The target is a DUF402 domain-containing protein from Exiguobacterium, possibly one domain of it: MIKKRYADRRDWRRITQRHYVHEQVENEVFNGHVTLLQLIEVTSPLDVRYGDEIVRIADAGYVWVQQFPIDAHHAVTSMYDAAGQLVQTYIDICLRTGLEDGRVYWEDLFLDLIALPSGQVVSRCG

The starting design is a 65-residue minibinder: MSNSDDDDDSKLRKMLRVIIKELTKVLRRFKEWRKENDSNDPKEAAKEYVKLLEELREPFRKFLK

This is the structural model for those sequences.
């Protein structure tokens, strides 16, 4: 199962107001796209449970740093809260990444690795 | 799109460029960590990466003030 997703998260109805910026980056350790998604307004906060740990990954004031290395099969989203603290790193496994009308997209394979500041690492399918 | 949206976009783009510089340092350090820790354990690699990403806090504090 493959689904195309966009880095600006325009199809995610939880975000009612956002700011989004994108830069293409090529340096000695990274070649690809980096984006910032600032969550200005949301319909409700999003809490996710990982075992005994509950993590808020989206709310007003949150900023997501998203990485899409070219010619790779993964994308990384590092989620920071309104105080600037990292709350989650989410790694999507994907078929490809690219640009569509200037928008960064990836083709999601629904295989995920989640790493938390607590040290918990979770693998998810779907 | 309003002029306020353009102003916020400019600030966020400046923040992104700072983040890219700091992220490049994180990625460089992670690459060095990988060389020193020749382990195939993706969980240990993910733990170290998260620890390095927490160091990006300073740019966010300045932006979020």
């Amino acid at each position: 199962m493959i689904k195309k997703r966009y880095a600006d998260r325009r199809d995610w109805r939880r975000i009612t107001q956002r700011h989004y910026v994108h830069e293409q980056v090529e340096n000695e350790v990274f070649n690809g796209h980096v984006t910032l998604l600032q969550l200005i307004e949301v319909t409700s906060p999003l809490d996710v449970r990982y075992g005994d740990e509950i993590v808020r990954i989206a709310d007003a004031g949150y900023v997501w740093v998203q990485q899409f290395p070219i010619d790779a099969h993964h994308a990384v989203t590092s989620m920071y809260d309104a105080a600037g603290q990292l709350v989650q790193t989410y790694i999507d496994i994907c078929l490809r990444t690219g640009l569509e009308d200037g928008r960064v997209y990836w083709e999601d394979l629904f295989l995920d690795l989640i790493a938390l500041p607590s040290g918990q690492v979770v693998s998810r399918c779907g | 799109m309003s002029n306020s949206d353009d102003d916020d976009d400019s600030k966020l783009r400046k923040m992104l460029r700072v983040i890219i510089k700091e992220l490049t340092k994180v990625l460089r350090r992670f690459k060095e960590w990988r060389k020193e820790n020749d382990s195939n354990d993706p969980k240990e690699a993910a733990k170290e990466y998260v620890k390095l990403l927490e160091e990006l806090r300073e740019p966010f504090r300045k932006f979020l003030k």

The site is mostly beta strands, with the binder's two helices lying across them. Helix 1 runs along target residues His19 to Gln38, while helix 2 covers the region from Tyr80 to Thr89 and reaches Val121. All structures and verdicts on binding here come from computation, not experiment. Each trial mutates the reference, meaning the best design so far, and is compared with it.

Trial 1. What do Ile20Tyr, Leu23Met and Val50Phe do together? Binder Ile20 touches target Glu23, Val25 and Val34; Leu23 meets target Val34 and Gln67; Val50 rests on target Ala115 and Pro117.

Result: The mutant scores below the reference and is dropped. Phe50 reaches further, adding target Leu86, Gln88 and Leu116, but Tyr20 and Met23 both lose target Val34. The larger side chains may seat the helices less snugly, though no single mutation can be blamed.

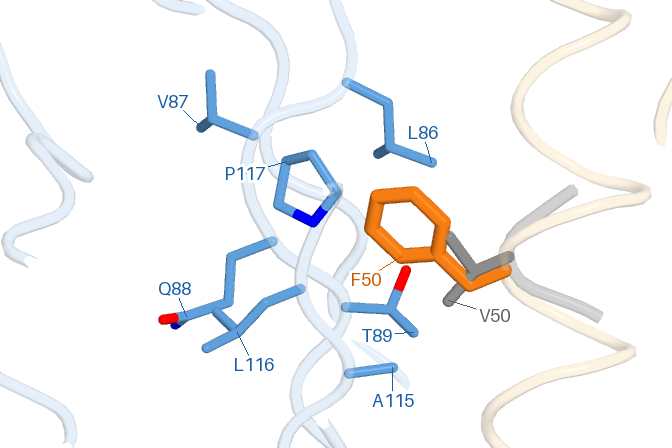
Val50Phe near target Leu86, Ala115 and Pro117, with the old side chain gray, the new one orange and target residues blue. These views use one predicted model apiece and draw its polar contacts as dashes; the discussion ignores those that don't recur across predictions.

Trial 2. How does Arg61Lys fare? Binder Arg61, on helix 2, only grazes target Ala83.

Result: The score is essentially unchanged. Lys61 keeps the charge and makes no lasting target contact, so little seems to be at stake.

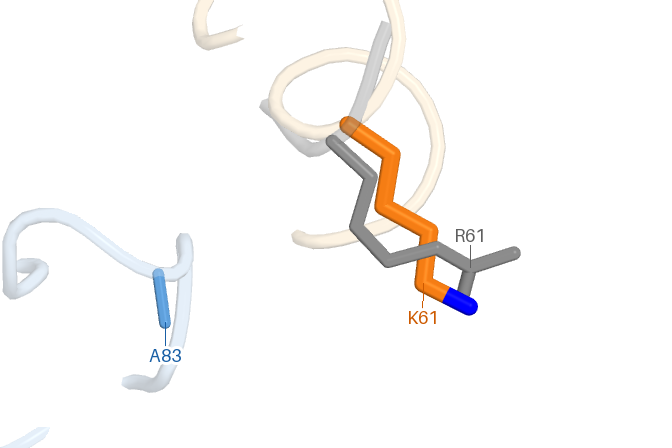
Arg61Lys beside target Ala83.

Trial 3. What about Pro59Phe? Binder Pro59 lies in helix 2 without a regular target partner.

Result: The two designs score alike. Replacing proline can steady a helix, but Phe59 also stays clear of the target and brings no evident benefit.

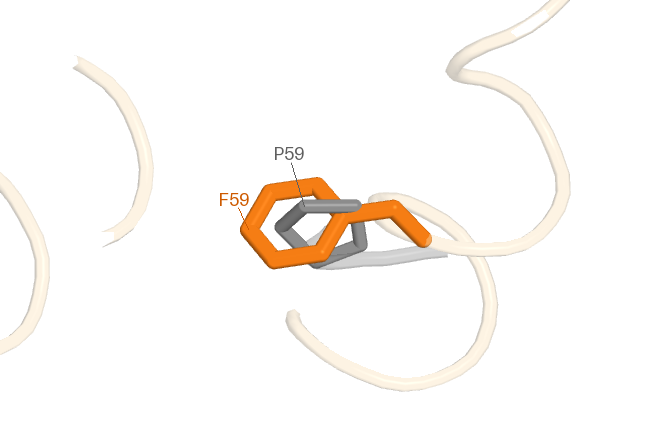
Pro59Phe, with no target residue near enough to draw.

Trial 4. What follows from Leu12Phe, Leu16Lys and Glu54Asn? Binder Leu12 covers target His19, Tyr20, Val21, Leu36 and Gln38. Leu16 lies against target Val21, His22, Glu23, Val34 and Leu36, and Glu54 touches target Leu86.

Result: By the model, this design is far less likely to bind, and it is discarded. Phe12 keeps the same partners, while Asn54 only brushes target Leu86 and Pro117. Lys16 loses target His22 and Val34 and forms a salt bridge with target Glu23, which binder Arg17 gives up. A charge on this hydrophobic patch is a plausible cost, but the mutations are not separated.

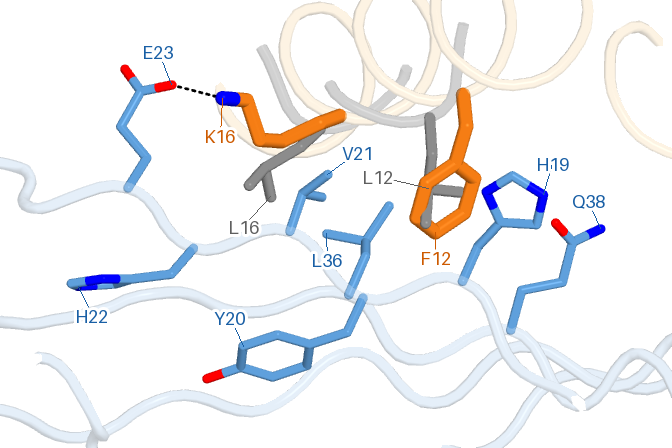
Leu12Phe and Leu16Lys among target His19, Val21, Glu23 and Leu36.

Trial 5. Does Arg13Met change the picture? Binder Arg13 touches target Val21, hydrogen-bonds to the backbone of His22 and forms a salt bridge with Glu23.

Result: The mutant comes out level with the reference. Met13 keeps only target Val21. The polar bonds may be worth little because water competes for them, and binder Arg17 still pairs with target Glu23.

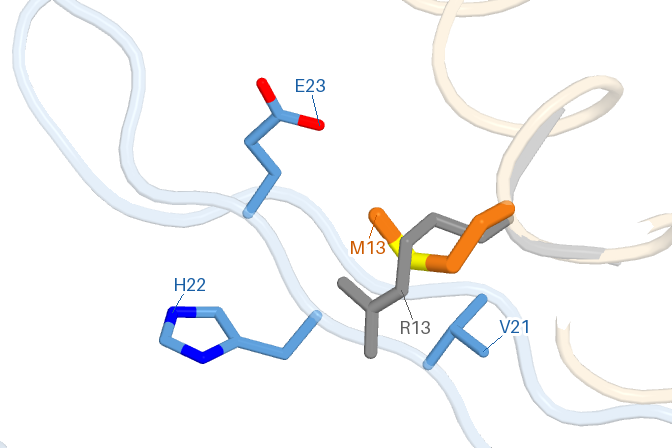
Arg13Met beside target Val21, His22 and Glu23.

Trial 6. What happens with Leu16Ile alone? Binder Leu16 sits on the patch around target Val21, Val34 and Leu36.

Result: The model sees no real difference. Ile16 retains leucine's partners and adds target Thr35, suggesting that the patch accepts either hydrophobic shape.

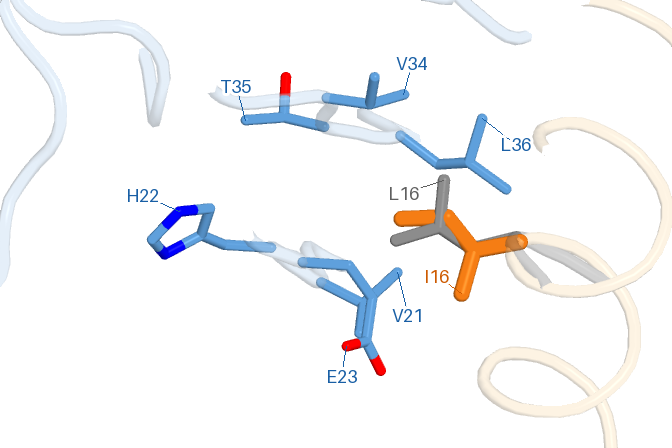
Leu16Ile against target Val21, Val34, Thr35 and Leu36.

Trial 7. What does Arg57Gln do? Binder Arg57, on helix 2, touches only Gln85 in a target loop.

Result: The mutant scores above the reference and replaces it. Gln57 nestles against target Tyr80, Gly84, Gln85 and Leu86, and hydrogen-bonds to the Leu86 backbone. Its shorter, neutral side chain probably fits closer to the loop, where its amide can satisfy an exposed backbone group.

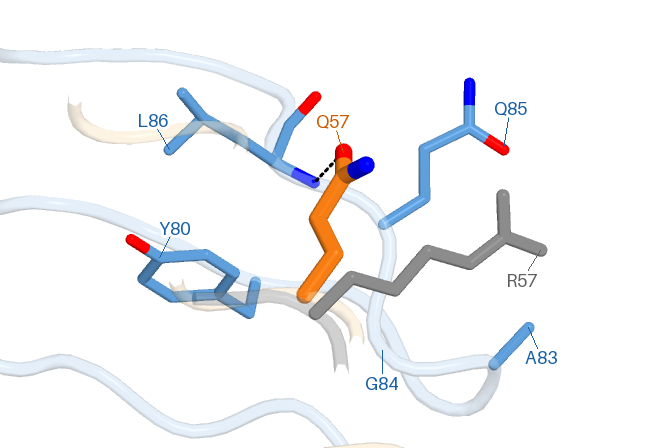
Arg57Gln beside target Tyr80, Gly84, Gln85 and Leu86.

Trial 8. How does the interface take Ile19Phe? Binder Ile19, on helix 1, rests on target Val65.

Result: Binding is less likely, by the model, so Ile19 stays. Phe19 keeps target Val65 and adds Tyr80, but binder Leu23 loses target Val34 and binder Val50 loses target Leu116. The ring may be too bulky, displacing contacts elsewhere.

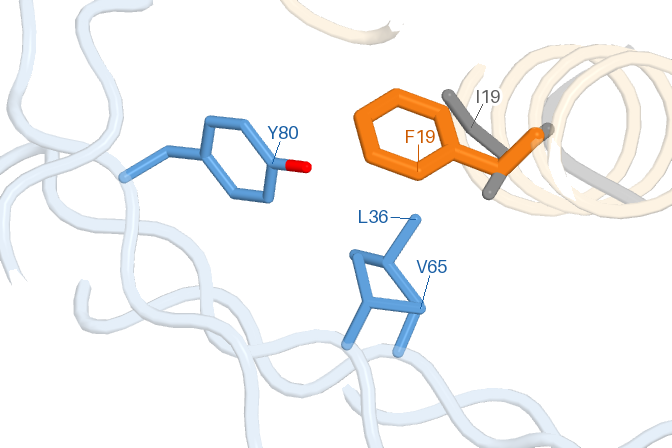
Ile19Phe near target Leu36, Val65 and Tyr80.

Trial 9. What comes of Val50Ser? In the reference, binder Val50 touches target Leu86, Ala115, Leu116 and Pro117.

Result: The model rates this design more likely to bind, and it becomes the reference, carrying Gln57 along. Ser50 gives up those contacts and hydrogen-bonds to target Thr89, while binder Lys47 gains target Gly119. A well-placed hydroxyl appears to be worth more here than valine's hydrophobic contacts.

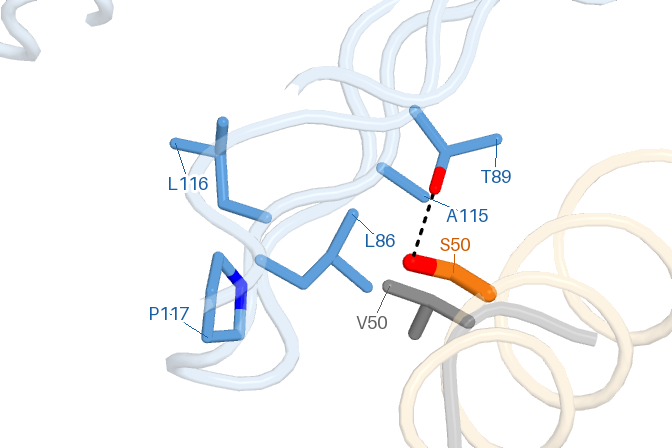
Val50Ser near target Leu86, Thr89, Ala115 and Pro117.

Trial 10. Does Lys47Arg make a difference? Binder Lys47 lies along target Gly119 and Val121.

Result: The score holds steady. Arg47 keeps both partners and adds a hydrogen bond to the target's Gly119 backbone, perhaps too exposed to count for much.

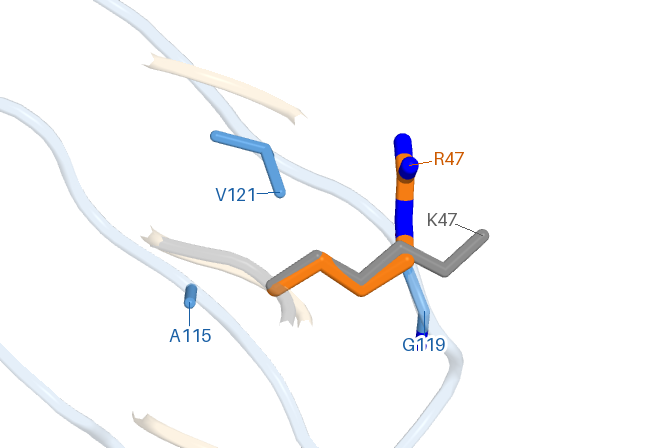
Lys47Arg beside target Gly119 and Val121.

Trial 11. And Asp8Glu? Binder Asp8, early in helix 1, touches target His19.

Result: This is effectively a tie. Glu8 offers the same charge to the same histidine, so the extra length seems immaterial.

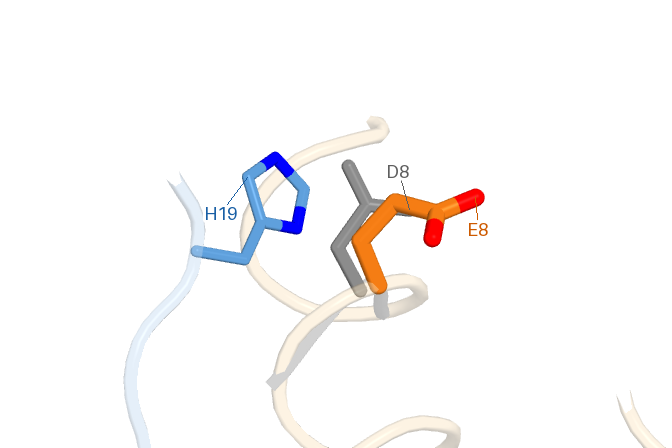
Asp8Glu beside target His19.

Trial 12. What is the effect of Ser2Asn? Binder Ser2, at the tip of helix 1, has no consistent target contact.

Result: The mutant scores about the same. Asn2 is likewise a small polar residue off the interface.

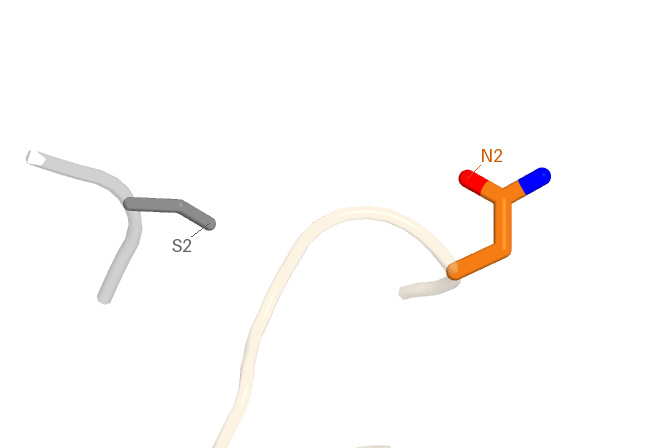
Ser2Asn, with the old binder laid onto the new pose and no target residue near enough to draw.

Trial 13. How about Ser4Met? Binder Ser4 also sits away from the target.

Result: Again the score hardly moves. Met4 finds no target surface for its hydrophobic side chain. The reference still differs from the start only by Ser50 and Gln57.

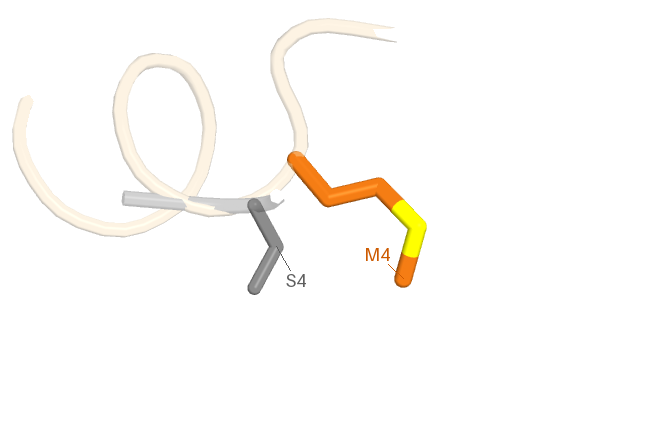
Ser4Met, with no target residue in range.

Trial 14. What if Ser2Asn and Ser4Met are combined with Phe60Ile? Neither binder serine engages the target, while Phe60 covers target Leu36, Val63, Val65 and Tyr80.

Result: The combination scores above the reference, and all three mutations are carried forward. Asn2 and Met4 remain off the interface. Ile60 keeps target Val63 and Tyr80, and binder Phe63 gains target Gln38. Since the serine mutations were each neutral alone, a closer fit around the smaller Ile60 is a reasonable guess. Phe60Ile is never tested alone, however, so the gain belongs to the set.

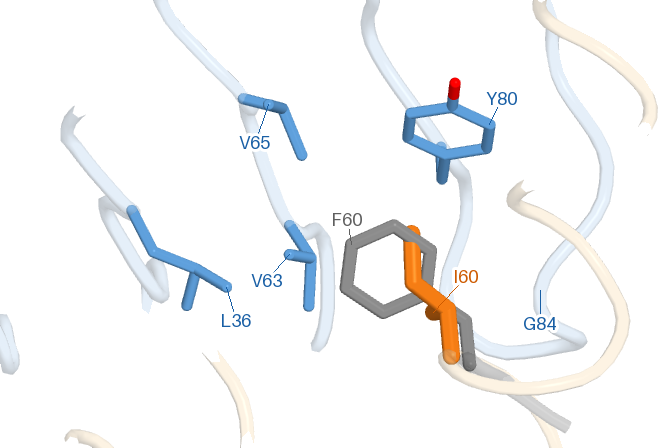
Phe60Ile among target Leu36, Val63, Val65 and Tyr80.

Trial 15. Where do Leu16Met, Lys31Leu and Glu54Gln lead? Binder Leu16 now touches target Val21, His22, Glu23, Val34 and Thr35. Lys31 skims target Glu28 and Val29, and Glu54 meets target Leu86.

Result: The design is about as likely to bind, by the model. Met16 adds target Leu36, Leu31 settles on target Val29 and Gln54 keeps target Leu86. These gains may be offset by losses, including the salt bridge from binder Arg17 to target Glu23 and binder Ile20's contact with target Val34.

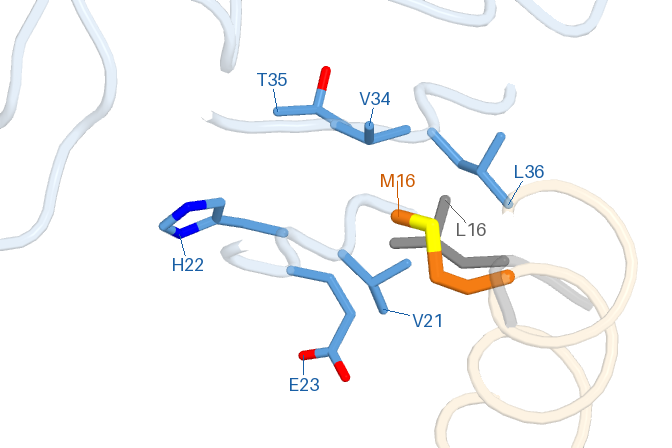
Leu16Met against target Val21, Glu23, Val34 and Leu36.

Trial 16. What do Ile20Gln, Leu27Trp and Ser50Tyr bring? Binder Ile20 touches target Glu23, Val25 and Val34; Leu27 lies on target Val29 and Phe30; Ser50 bonds to target Thr89.

Result: The mutant scores on a par with the reference. Gln20 keeps only target Val25, while Trp27 extends to target Val25 and Val34 and hydrogen-bonds to Gln67. Tyr50 trades target Thr89 for a bond to the Leu86 backbone and contacts around Ala115 and Pro117. Gains and losses may cancel. Position 50 evidently can hold a large residue in this combination, and tyrosine shares serine's hydroxyl.

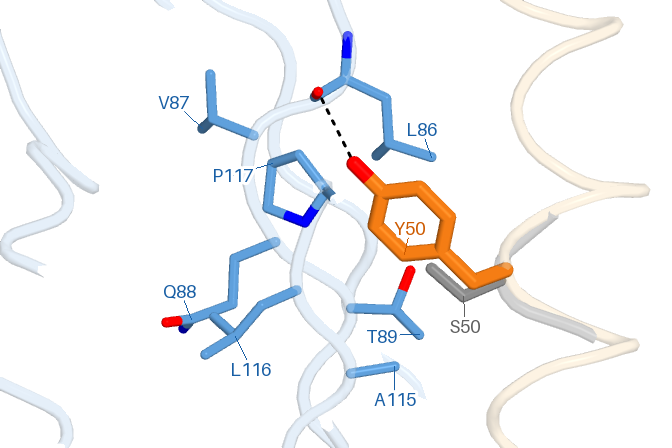
Ser50Tyr near target Leu86, Thr89, Ala115 and Pro117.

Trial 17. Does Lys43Val shift the outcome? Binder Lys43, early in helix 2, touches target Val121.

Result: No appreciable change appears. Val43 meets the same residue, suggesting that this contact needs only a little hydrocarbon, which lysine's stem also supplies.

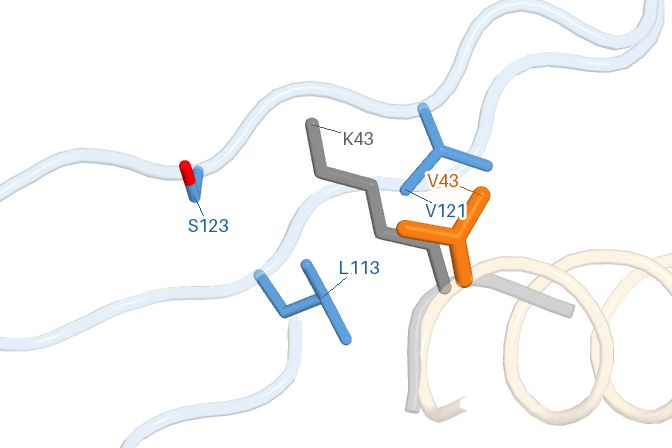
Lys43Val near target Leu113, Val121 and Ser123.

Trial 18. What does Arg34Lys yield? Binder Arg34, late in helix 1, has no lasting partner on the target.

Result: The score stays much as it was. Lys34 preserves the charge and also remains outside the interface.

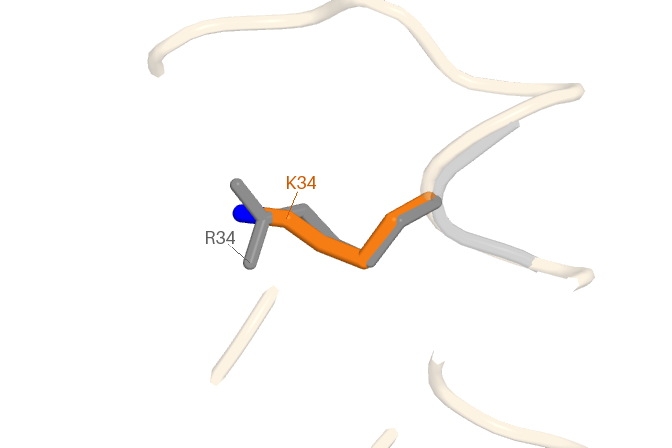
Arg34Lys, with no target residue close enough to show.

Trial 19. How does Leu27Asp turn out? Binder Leu27 rests on target Val29 and Phe30.

Result: The model rates the two about equally. Asp27 keeps target Val29 but loses Phe30. The contacts do not explain why a charge is tolerated, though this end of the site may be open to water.

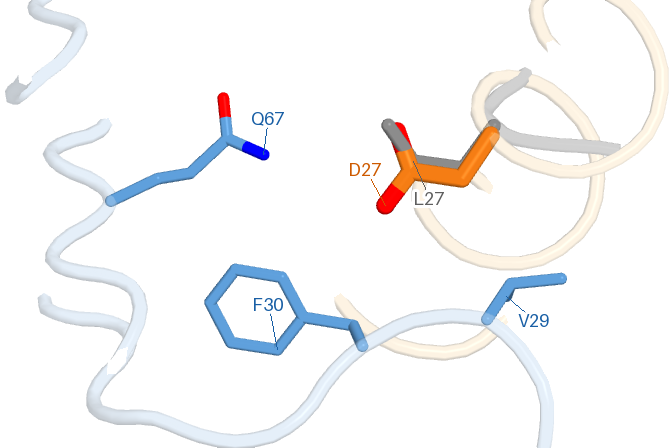
Leu27Asp near target Val29, Phe30 and Gln67.

The best design overall comes from trial 14 and carries Ser2Asn, Ser4Met, Val50Ser, Arg57Gln and Phe60Ile. It scores far above the start, and its interface is predicted with confidence: MNNMDDDDDSKLRKMLRVIIKELTKVLRRFKEWRKENDSNDPKEAAKEYSKLLEELQEPIRKFLK

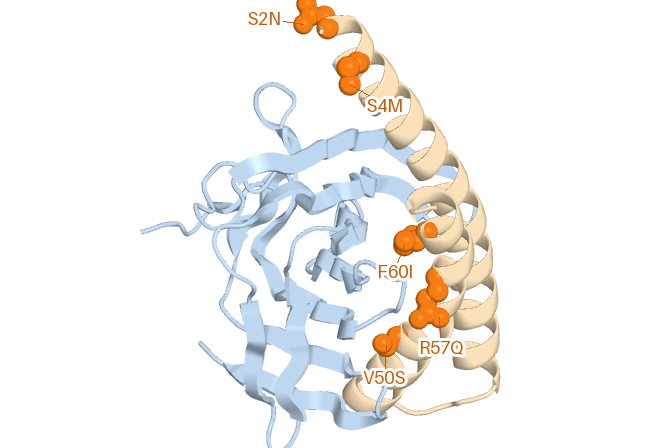
The final complex, with the target pale blue, the binder pale orange and side chains that differ from the start as orange spheres.

For this target, the predictions favor medium-sized hydrophobic side chains along the strands. Binder positions 12, 16, 19, 20 and 23 cover the surface around target Val21, Val34, Leu36 and Val65. Position 16 accepts leucine or isoleucine, and methionine in combination. On helix 2, Leu56 and Ile60 meet target Tyr80, with Ile60 also on Val63, though its advantage is seen only alongside other mutations.

The clearest predicted gains come from neutral hydrogen-bonding residues on helix 2: glutamine at 57 for the target's Leu86 backbone and serine at 50 for target Thr89. Binder positions 8, 13, 27, 43, 47 and 61 tolerate the substitutions tried, and single changes away from the interface do little.

The predictions argue against phenylalanine at binder position 19. More tentatively, because these mutations come in groups, they discourage a charge at 16 and enlarging 20, 23 and 50 together. Extra contacts alone are a poor guide; the model seems to prefer side chains that fit their spot without displacing their neighbours.